# Mutations in an antibody Fv against a Fusobacterium tetratricopeptide repeat protein

The target is a tetratricopeptide repeat protein from Fusobacterium, possibly a single domain of it, whose residues are written without a prefix: MENYSLAANYEKTGDYENAAKYYHKVITEENRRDTWIYKKAGAAFKKTRRYAEALDCYKKAKEFNGKSSSKEIDAEIAWLERKIK

The starting Fv has heavy (H:) and light (L:) chains, each numbered sequentially: VH: EVQLQESGPSLVKPSQTLSLTCSVTGDSVTSGLWSWIRKFPGNKLEYMGYISSSGSTNYHPSLKSRISITRDTSKNQYYLQLNSVTTEDTATYYCASRSKYVWGAGTTVTVSS VL: DIVLTQSPATLSVTPGDSVSLSCRASQSISMFLHWYQQKSHESPRLLIKYANELESGIPSRFSGSGSGTDFTLSINSVETEDFGMYFCQQVFLYPLTFGGGTKLEIK

The two are predicted to dock like this:
């Protein structure tokens, strides 16, 4: 079963520790590096209170979004920066 | 079982290009991520970069201007080229499967006049 | 780059001793840390994935713990074949980075 499918199933059932792990494996072991996958990993890290890791993921999501703006991504970054301080 | 073996010259002169080959058996270079890692004198390890299943690459930022990782799918091999070498590039070079965590035996390359 | 600091640099023990090796990350990396063993004239061998997952075929005397910035590799009752170098590796962000290593040697 692909890491993305595993992560999505874990997310659906509320196992965010494994969701974060398997979403991150899609990035680092399957070389998928785009806004969508970083947002999924970031959200899963956030659910497990791993705010520094979530912030890194959302910053990457913004980076891959290029010049396009995203209210969602910017809001998540702002929220996480406040939480970490 | 996945096996990797490095081959290439053991001595390269400064300013030349270092070229190494990794021969892979037991898996396809079109599946997973295939890495080059080097170990300097003093046991410091550096992750140099990878080539992916699609052929796209990711390089260590400090090497980006002089590194190239390529592959030949018909030979099931992938390659390292490191341009403009200096004595600081003297190291043991390893190829490795990122996805299977298997490393080659390593090949020592000395950069010297 | 994420810096991994391993301590001690050298650990001298007698077979039968239990030991702990430390790896500290310069930023939080969650569970994304691997442990490798490298003996003289051998390629690195994976011991532990993702902080605490024992790799298939590795003796159960090896275990890993930690999350975030502080990680530990534990060897319960060191055996003679365990002497060598131990490296941690972070797999959270590229470029992937390694610790400086801990040499486990016979006292």
């Amino acid at each position: 079963m692909e890491n993305y499918s595993l992560a999505a199933n874990y997310e659906k059932t509320g196992d965010y520790e494994n969701a974060a792990k398997y979403y991150h494996k899609v990035i680092t072991e399957e070389n998928r590096r785009d806004t969508w996958i970083y947002k999924k990993a970031g959200a899963a890290f956030k659910k497990t209170r791993r705010y520094a890791e979530a912030l890194d993921c959302y910053k990457k999501a913004k980076e891959f979004n290029g010049k396009s703006s995203s209210k969602e991504i910017d809001a998540e970054i702002a929220w996480l920066e406040r939480k970490i301080k | 079982e996945v096996q990797l073996q490095e081959s290439g010259p053991s001595l390269v002169k400064p300013s030349q290009t270092l070229s190494l080959t990794c021969s892979v058996t037991g898996d396809s270079v079109t599946s997973g991520l295939w890495s080059w890692i080097r170990k300097f004198p003093g046991n410091k390890l550096e992750y140099m970069g990878y080539i992916s299943s699609s052929g796209s690459t990711n390089y260590h930022p400090s090497l980006k201007s002089r590194i190239s990782i390529t592959r030949d799918t018909s030979k099931n091999q992938y390659y390292l080229q490191l341009n403009s070498v200096t004595t600081e590039d003297t190291a043991t070079y390893y190829c490795a499967s990122r996805s299977k965590y298997v490393w080659g035996a390593g090949t020592t390359v000395t950069v010297s006049s | 780059d994420i810096v991994l600091t391993q301590s001690p640099a050298t650990l001298s023990v007698t077979p039968g001793d239990s030991v702990s090796l430390s790896c500290r990350a310069s930023q939080s990396i969650s569970m994304f840390l691997h442990w490798y063993q490298q003996k003289s004239h051998e390629s690195p061998r994976l011991l532990i994935k993702y902080a605490n997952e024992l790799e298939s075929g590795i003796p159960s005397r090896f275990s890993g713990s930690g999350s975030g910035t502080d990680f530990t590799l534990s060897i319960n009752s060191v055996e003679t074949e365990d002497f060598g170098m131990y490296f941690c590796q972070q797999v959270f962000l590229y470029p992937l980075t390694f610790g400086g290593g801990t040499k486990l040697e016979i006292k």

All structures and binding outcomes here are predictions from modeled interfaces, not measurements.

## 1. L:F32->I

L:F32->I greatly reduces predicted binding relative to the starting Fv, which remains the reference. In CDR-L1, the phenylalanine packs against target K21, H24 and F45, whereas the mutant has no reliable pose. A smaller, branched side chain probably cannot replace the broad face of the ring.

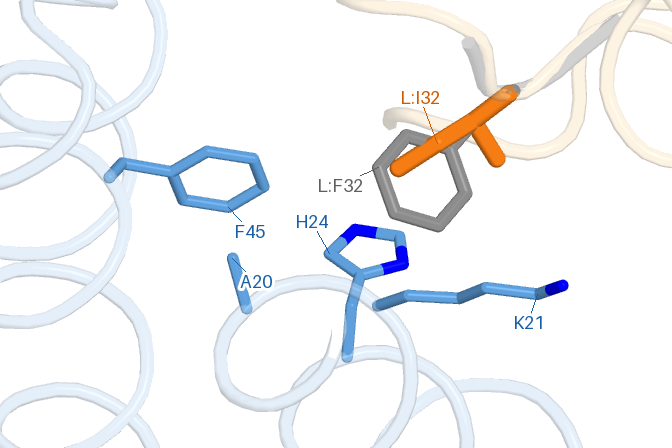
L:F32->I on the reference pose near A20, K21, H24 and F45, with the old side chain gray, the new one orange and target residues blue. These views use one predicted model apiece and draw its polar contacts as dashes; a bond that most other predictions lack is treated as absent in the text.

## 2. L:M31->E

With L:M31->E, predicted binding falls sharply. This CDR-L1 methionine lies against target K21, and the glutamate design cannot be placed with confidence. Although glutamate could in principle pair with lysine, the site seems to favor nonpolar contact, perhaps with the lysine's hydrocarbon stem.

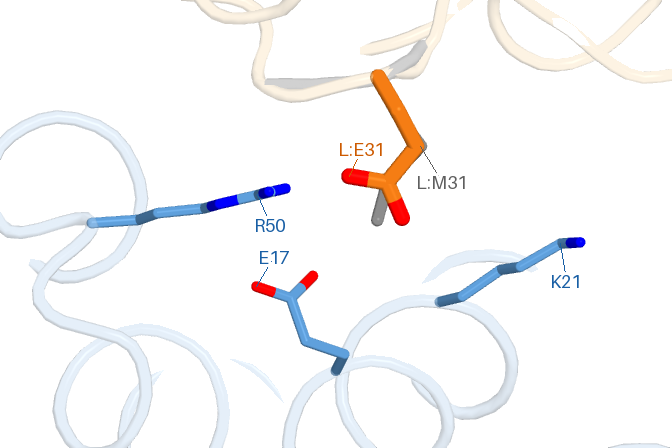
L:M31->E on the reference pose near E17, K21 and R50.

## 3. L:L93->P

L:L93->P greatly improves predicted binding, and this design becomes the reference. The CDR-L3 leucine only grazes target D56 and K60, while proline rests against target E53.

The pose also shifts. H:S31 and the backbone of H:G32 gain hydrogen bonds to target N31, H:Y50 loses its contacts there, and H:L33 moves from target E29 to T28. Proline restricts the backbone, so it may shape CDR-L3 in a way that seats both chains better.

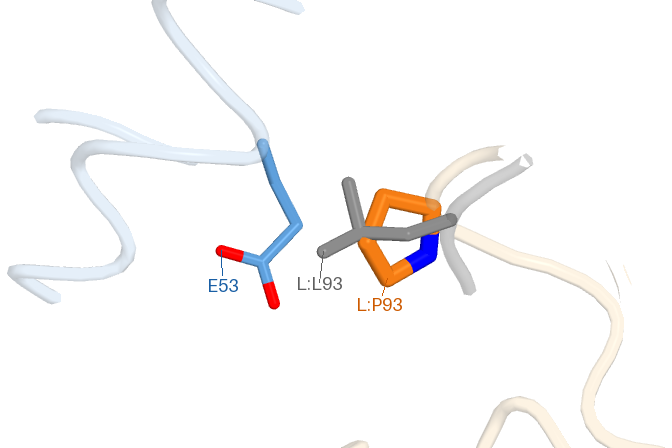
L:L93->P beside E53, with the old binder laid onto the new pose.

## 4. L:Y50->R

Predicted binding is greatly reduced by L:Y50->R. In the reference, this CDR-L2 tyrosine packs against target K21, H24 and K25 and hydrogen-bonds to H24. Arginine yields no dependable pose. Losing the tyrosine's fit is a likely cause, possibly compounded by a positive charge near the lysines.

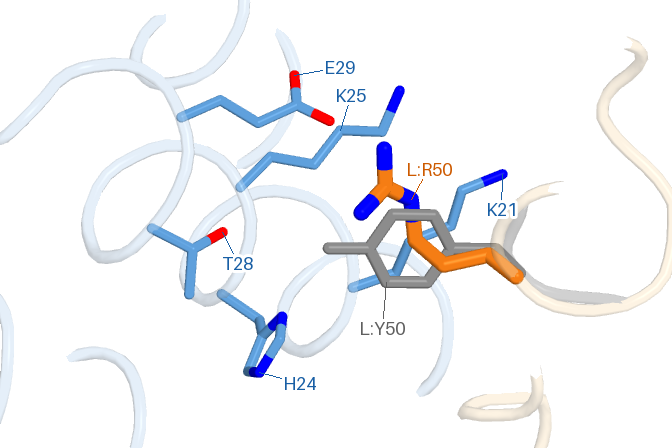
L:Y50->R on the reference pose near K21, H24 and K25.

## 5. L:E53->R

The charge reversal L:E53->R causes a large reduction in predicted binding. The CDR-L2 glutamate forms salt bridges with target K21 and K25, and without it the placement of the Fv is uncertain. Arginine presumably turns that attraction into repulsion.

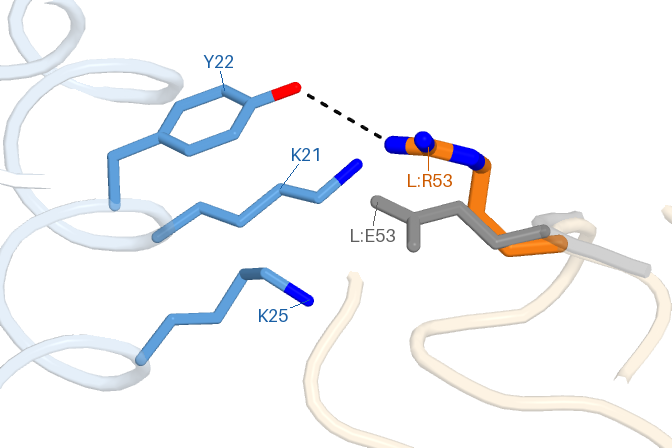
L:E53->R near K21, Y22 and K25.

## 6. H:G32->R

H:G32->R reduces predicted binding. The CDR-H1 glycine hydrogen-bonds through its backbone to target loop residues N31 and R33, whereas arginine merely brushes E29 and N31. Neighboring H:S31 now bonds to N31 through its backbone instead of its side chain. Glycine's small size may be what lets the loops approach closely.

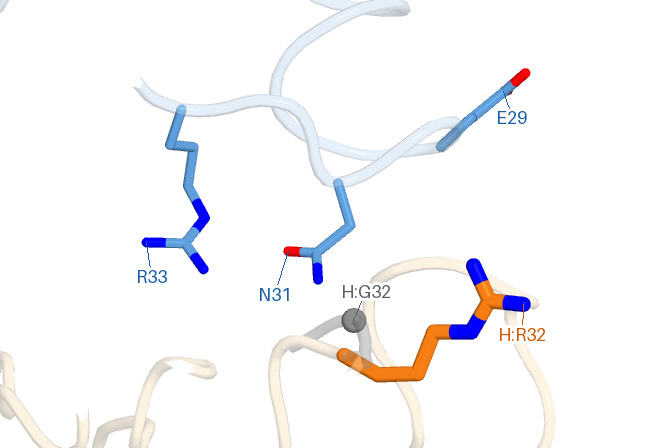
H:G32->R near E29, N31 and R33.

## 7. L:F92->H

For L:F92->H, predicted binding is much reduced. The CDR-L3 phenylalanine packs against target H24, F45, E53 and D56. Histidine keeps these contacts and adds a hydrogen bond to the backbone of target E53, although H:S31 loses its bond to N31. The contacts alone hardly explain so large a loss, but a smaller, more polar ring may suit the surface around F45 poorly.

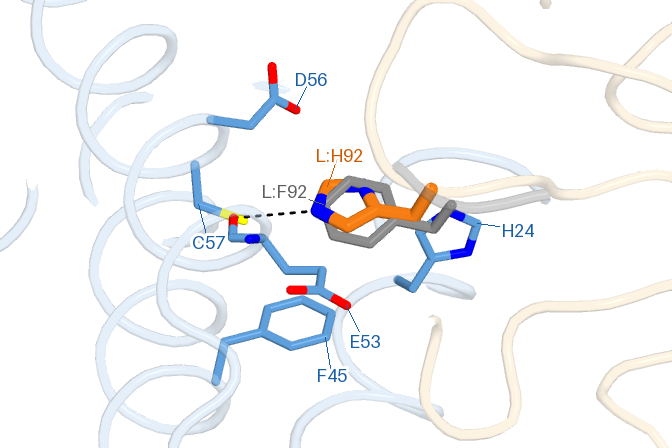
L:F92->H near H24, F45, E53 and D56.

## 8. L:Y50->L

L:Y50->L also reduces predicted binding substantially. No trustworthy pose replaces the tyrosine's contacts with target K21, H24 and K25. Leucine is uncharged, so repulsion cannot be the whole explanation at this position, and the missing ring or hydroxyl probably matters.

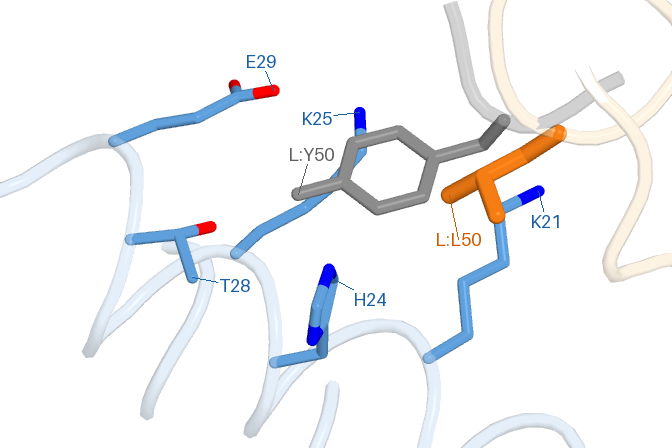
L:Y50->L on the reference pose near K21, H24 and K25.

## 9. L:Y50->W

Predicted binding drops steeply with L:Y50->W, and the pose is again unresolved. Tryptophan is aromatic but bulkier, and it lacks the hydroxyl. Together, the arginine, leucine and tryptophan designs suggest that the site requires tyrosine's particular shape and its hydrogen bond to target H24.

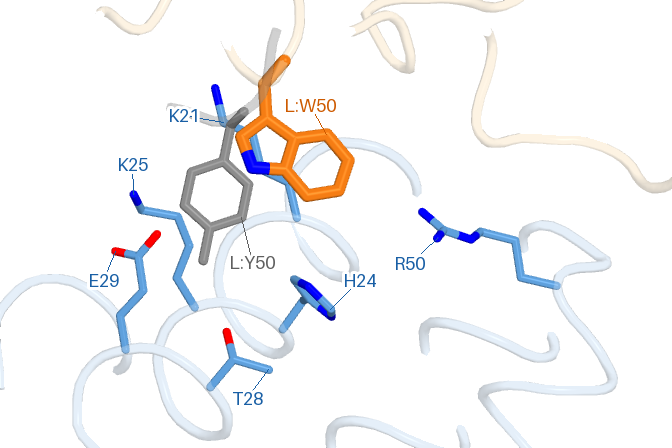
L:Y50->W on the reference pose near K21, H24 and K25.

## 10. L:K49->Y

The framework mutation L:K49->Y greatly reduces predicted binding. The lysine sits near the like charge of target K25 but forms a salt bridge with E29. Tyrosine makes only marginal contact with either, and the backbone hydrogen bond from L:V91 to target H24 disappears. These losses apparently outweigh any relief from repulsion.

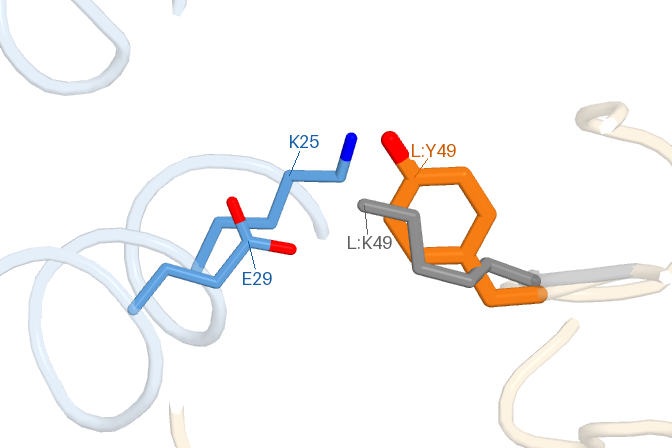
L:K49->Y near K25 and E29.

## 11. L:P93->E

With L:P93->E, predicted binding is strongly reduced. Proline's contact with target E53 gives way to a salt bridge with K60, at the cost of a negative charge near D56. The heavy chain returns toward its starting arrangement: H:Y50 regains target N31, H:S31 and H:G32 lose it, and H:L33 moves back to E29. The salt bridge does not appear to compensate for the change of pose.

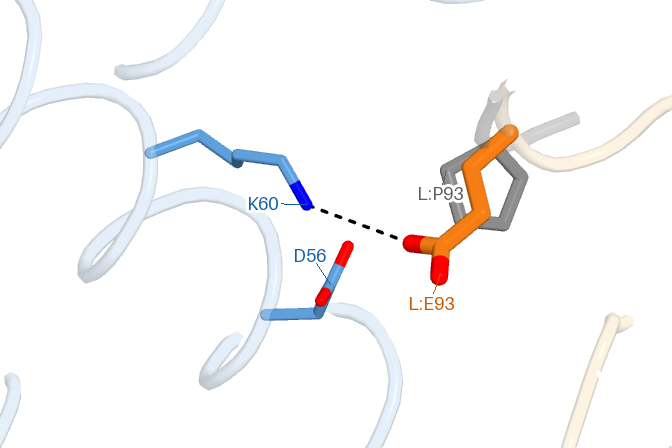
L:P93->E near D56 and K60, with the old binder laid onto the new pose.

## 12. H:Y101->Q

H:Y101->Q leaves predicted binding reduced. The CDR-H3 tyrosine both packs against target E29 and hydrogen-bonds to it, whereas glutamine holds no lasting contact. Glutamine can donate hydrogen bonds, but it probably lacks the reach and rigidity needed here.

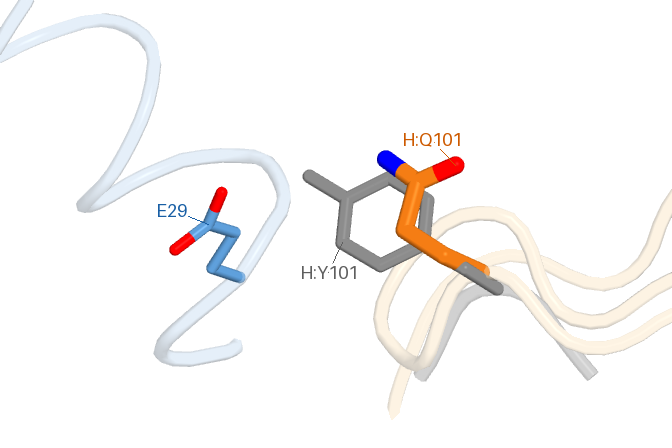
H:Y101->Q beside E29.

## 13. L:F92->R

A large reduction in predicted binding follows L:F92->R. Arginine still packs against target F45 and E53, hydrogen-bonds to the E53 backbone and gains a salt bridge with D56. However, it no longer covers target H24, and L:V91 loses its backbone bond to that residue. As with histidine, added polar bonds seem a poor exchange for the nonpolar ring.

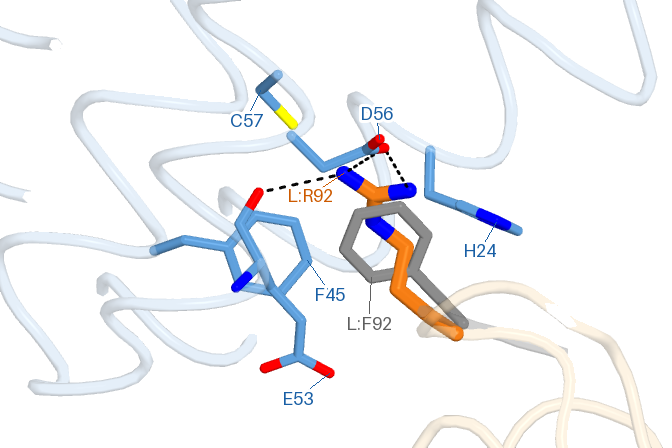
L:F92->R near H24, F45, E53 and D56.

## 14. L:F92->K

L:F92->K likewise reduces predicted binding greatly. Phenylalanine's packing against target H24, F45, E53 and D56 is not replaced by any well-defined pose. Despite its acidic residues, this patch appears to prefer a hydrophobic ring to a polar or basic side chain.

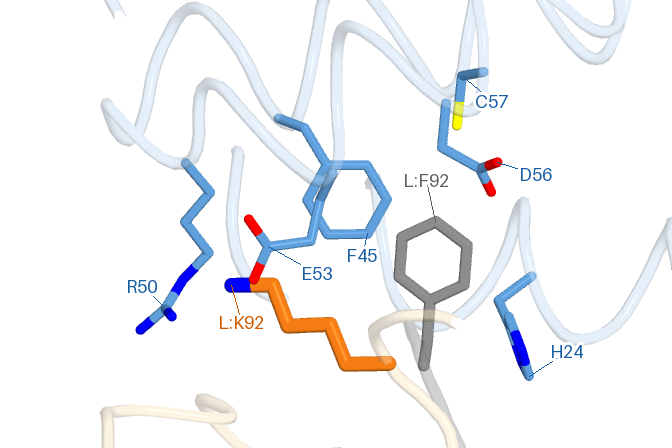
L:F92->K on the reference pose near H24, F45, E53 and D56.

## 15. L:S28->V

Predicted binding is essentially unchanged by L:S28->V, and the reference keeps its serine. This CDR-L1 residue hydrogen-bonds to target R50 through both backbone and side chain, while valine packs against R50 instead. The two kinds of contact seem roughly equivalent at this target loop.

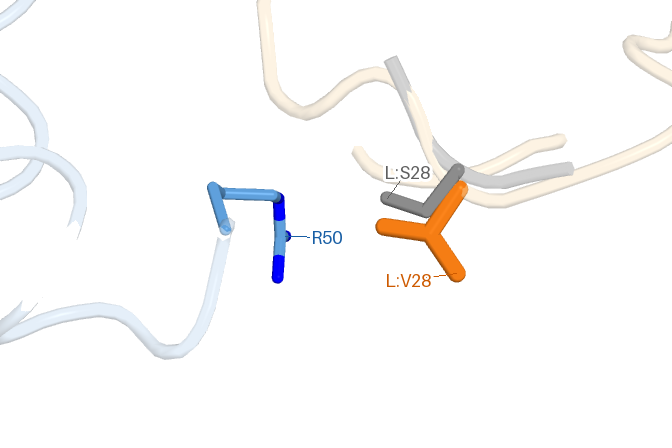
L:S28->V beside R50.

## 16. L:P93->A

L:P93->A greatly reduces predicted binding. Alanine loses the contact with target E53 and makes no persistent new one. The pose shifts as it does with glutamate, returning H:Y50 to target N31 and H:L33 to E29 while H:S31 and H:G32 release N31. Since leucine, glutamate and alanine share this arrangement, the advantage probably comes from proline's ring and not simply from removing leucine's bulk.

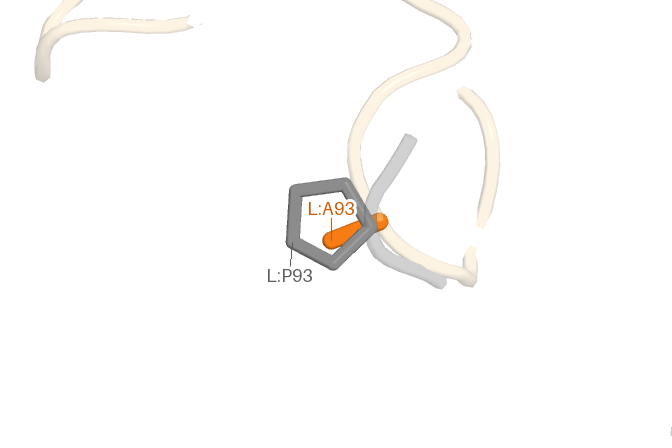
L:P93->A, with the old binder laid onto the new pose.

## 17. H:R98->Q

H:R98->Q improves predicted binding, and this design, which retains L:P93, becomes the reference. The CDR-H3 arginine only skims target H24 and T28, and glutamine has no stable target contact, so the contacts do not explain the gain. One possibility is that it helps to remove a bulky, charged group that has no partner on the target.

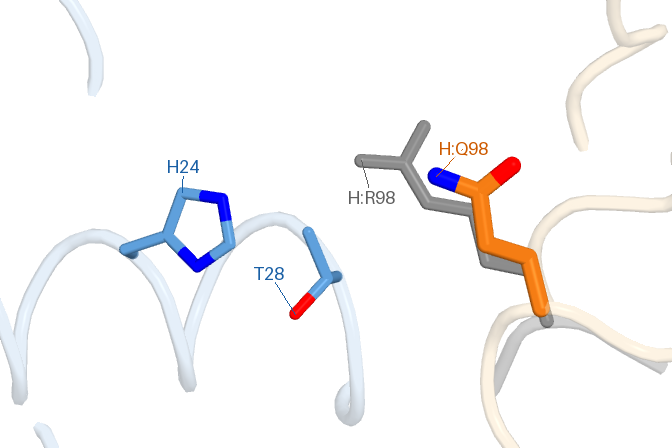
H:R98->Q near H24 and T28.

## 18. L:P93->A

Repeated with H:Q98 present, L:P93->A again greatly reduces predicted binding, and the reference stands. Where proline rests against target E53, alanine now gives no credible pose. The dependence on proline thus holds in both backgrounds.

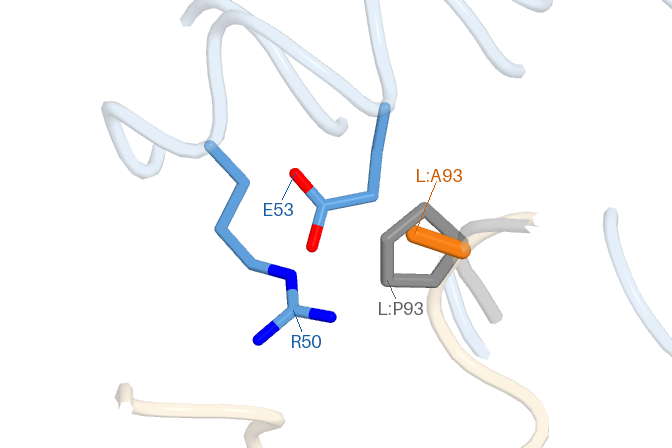
L:P93->A on the reference pose near R50 and E53.

## The resulting Fv

The best design overall is design 17, which carries L:L93->P + H:R98->Q. Its predicted binding is greatly improved over the start, and its interface is modeled with confidence.

Final sequences: VH: EVQLQESGPSLVKPSQTLSLTCSVTGDSVTSGLWSWIRKFPGNKLEYMGYISSSGSTNYHPSLKSRISITRDTSKNQYYLQLNSVTTEDTATYYCASQSKYVWGAGTTVTVSS VL: DIVLTQSPATLSVTPGDSVSLSCRASQSISMFLHWYQQKSHESPRLLIKYANELESGIPSRFSGSGSGTDFTLSINSVETEDFGMYFCQQVFPYPLTFGGGTKLEIK

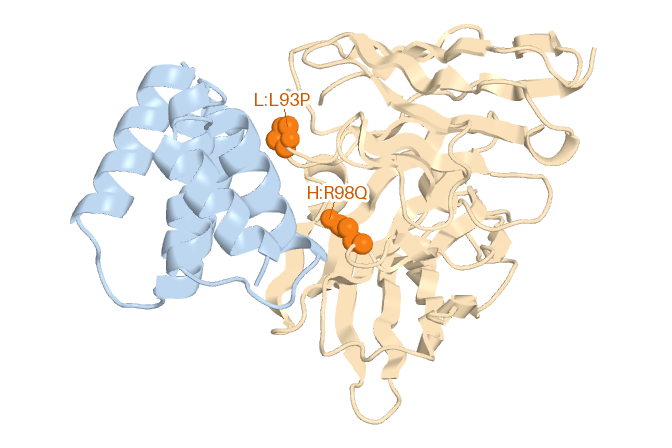
The final complex, with the target pale blue, the binder pale orange and the mutated side chains as orange spheres.

## What the predictions favor

The light chain appears to carry much of the interface, against the target helices. The predictions favor phenylalanine at L:32 and L:92, both covering target H24 and F45, tyrosine at L:50 against K21, H24 and K25, and nonpolar methionine at L:31 against K21. They also favor complementary charges, with L:E53 facing target K21 and K25 and L:K49 facing E29. Proline is preferred at L:93, apparently for the pose it supports, while L:28 accepts serine or valine.

On the heavy chain, the preferences are glycine at H:32 beside the target's N31 and R33 loop, tyrosine at H:101 against E29, and neutral glutamine over arginine at H:98.

The predictions argue against breaking the existing salt bridges, crowding H:32, replacing L:P93 or trading aromatic packing for polar bonds. At L:92 and L:93, designs that gain a hydrogen bond or salt bridge still have much weaker predicted binding.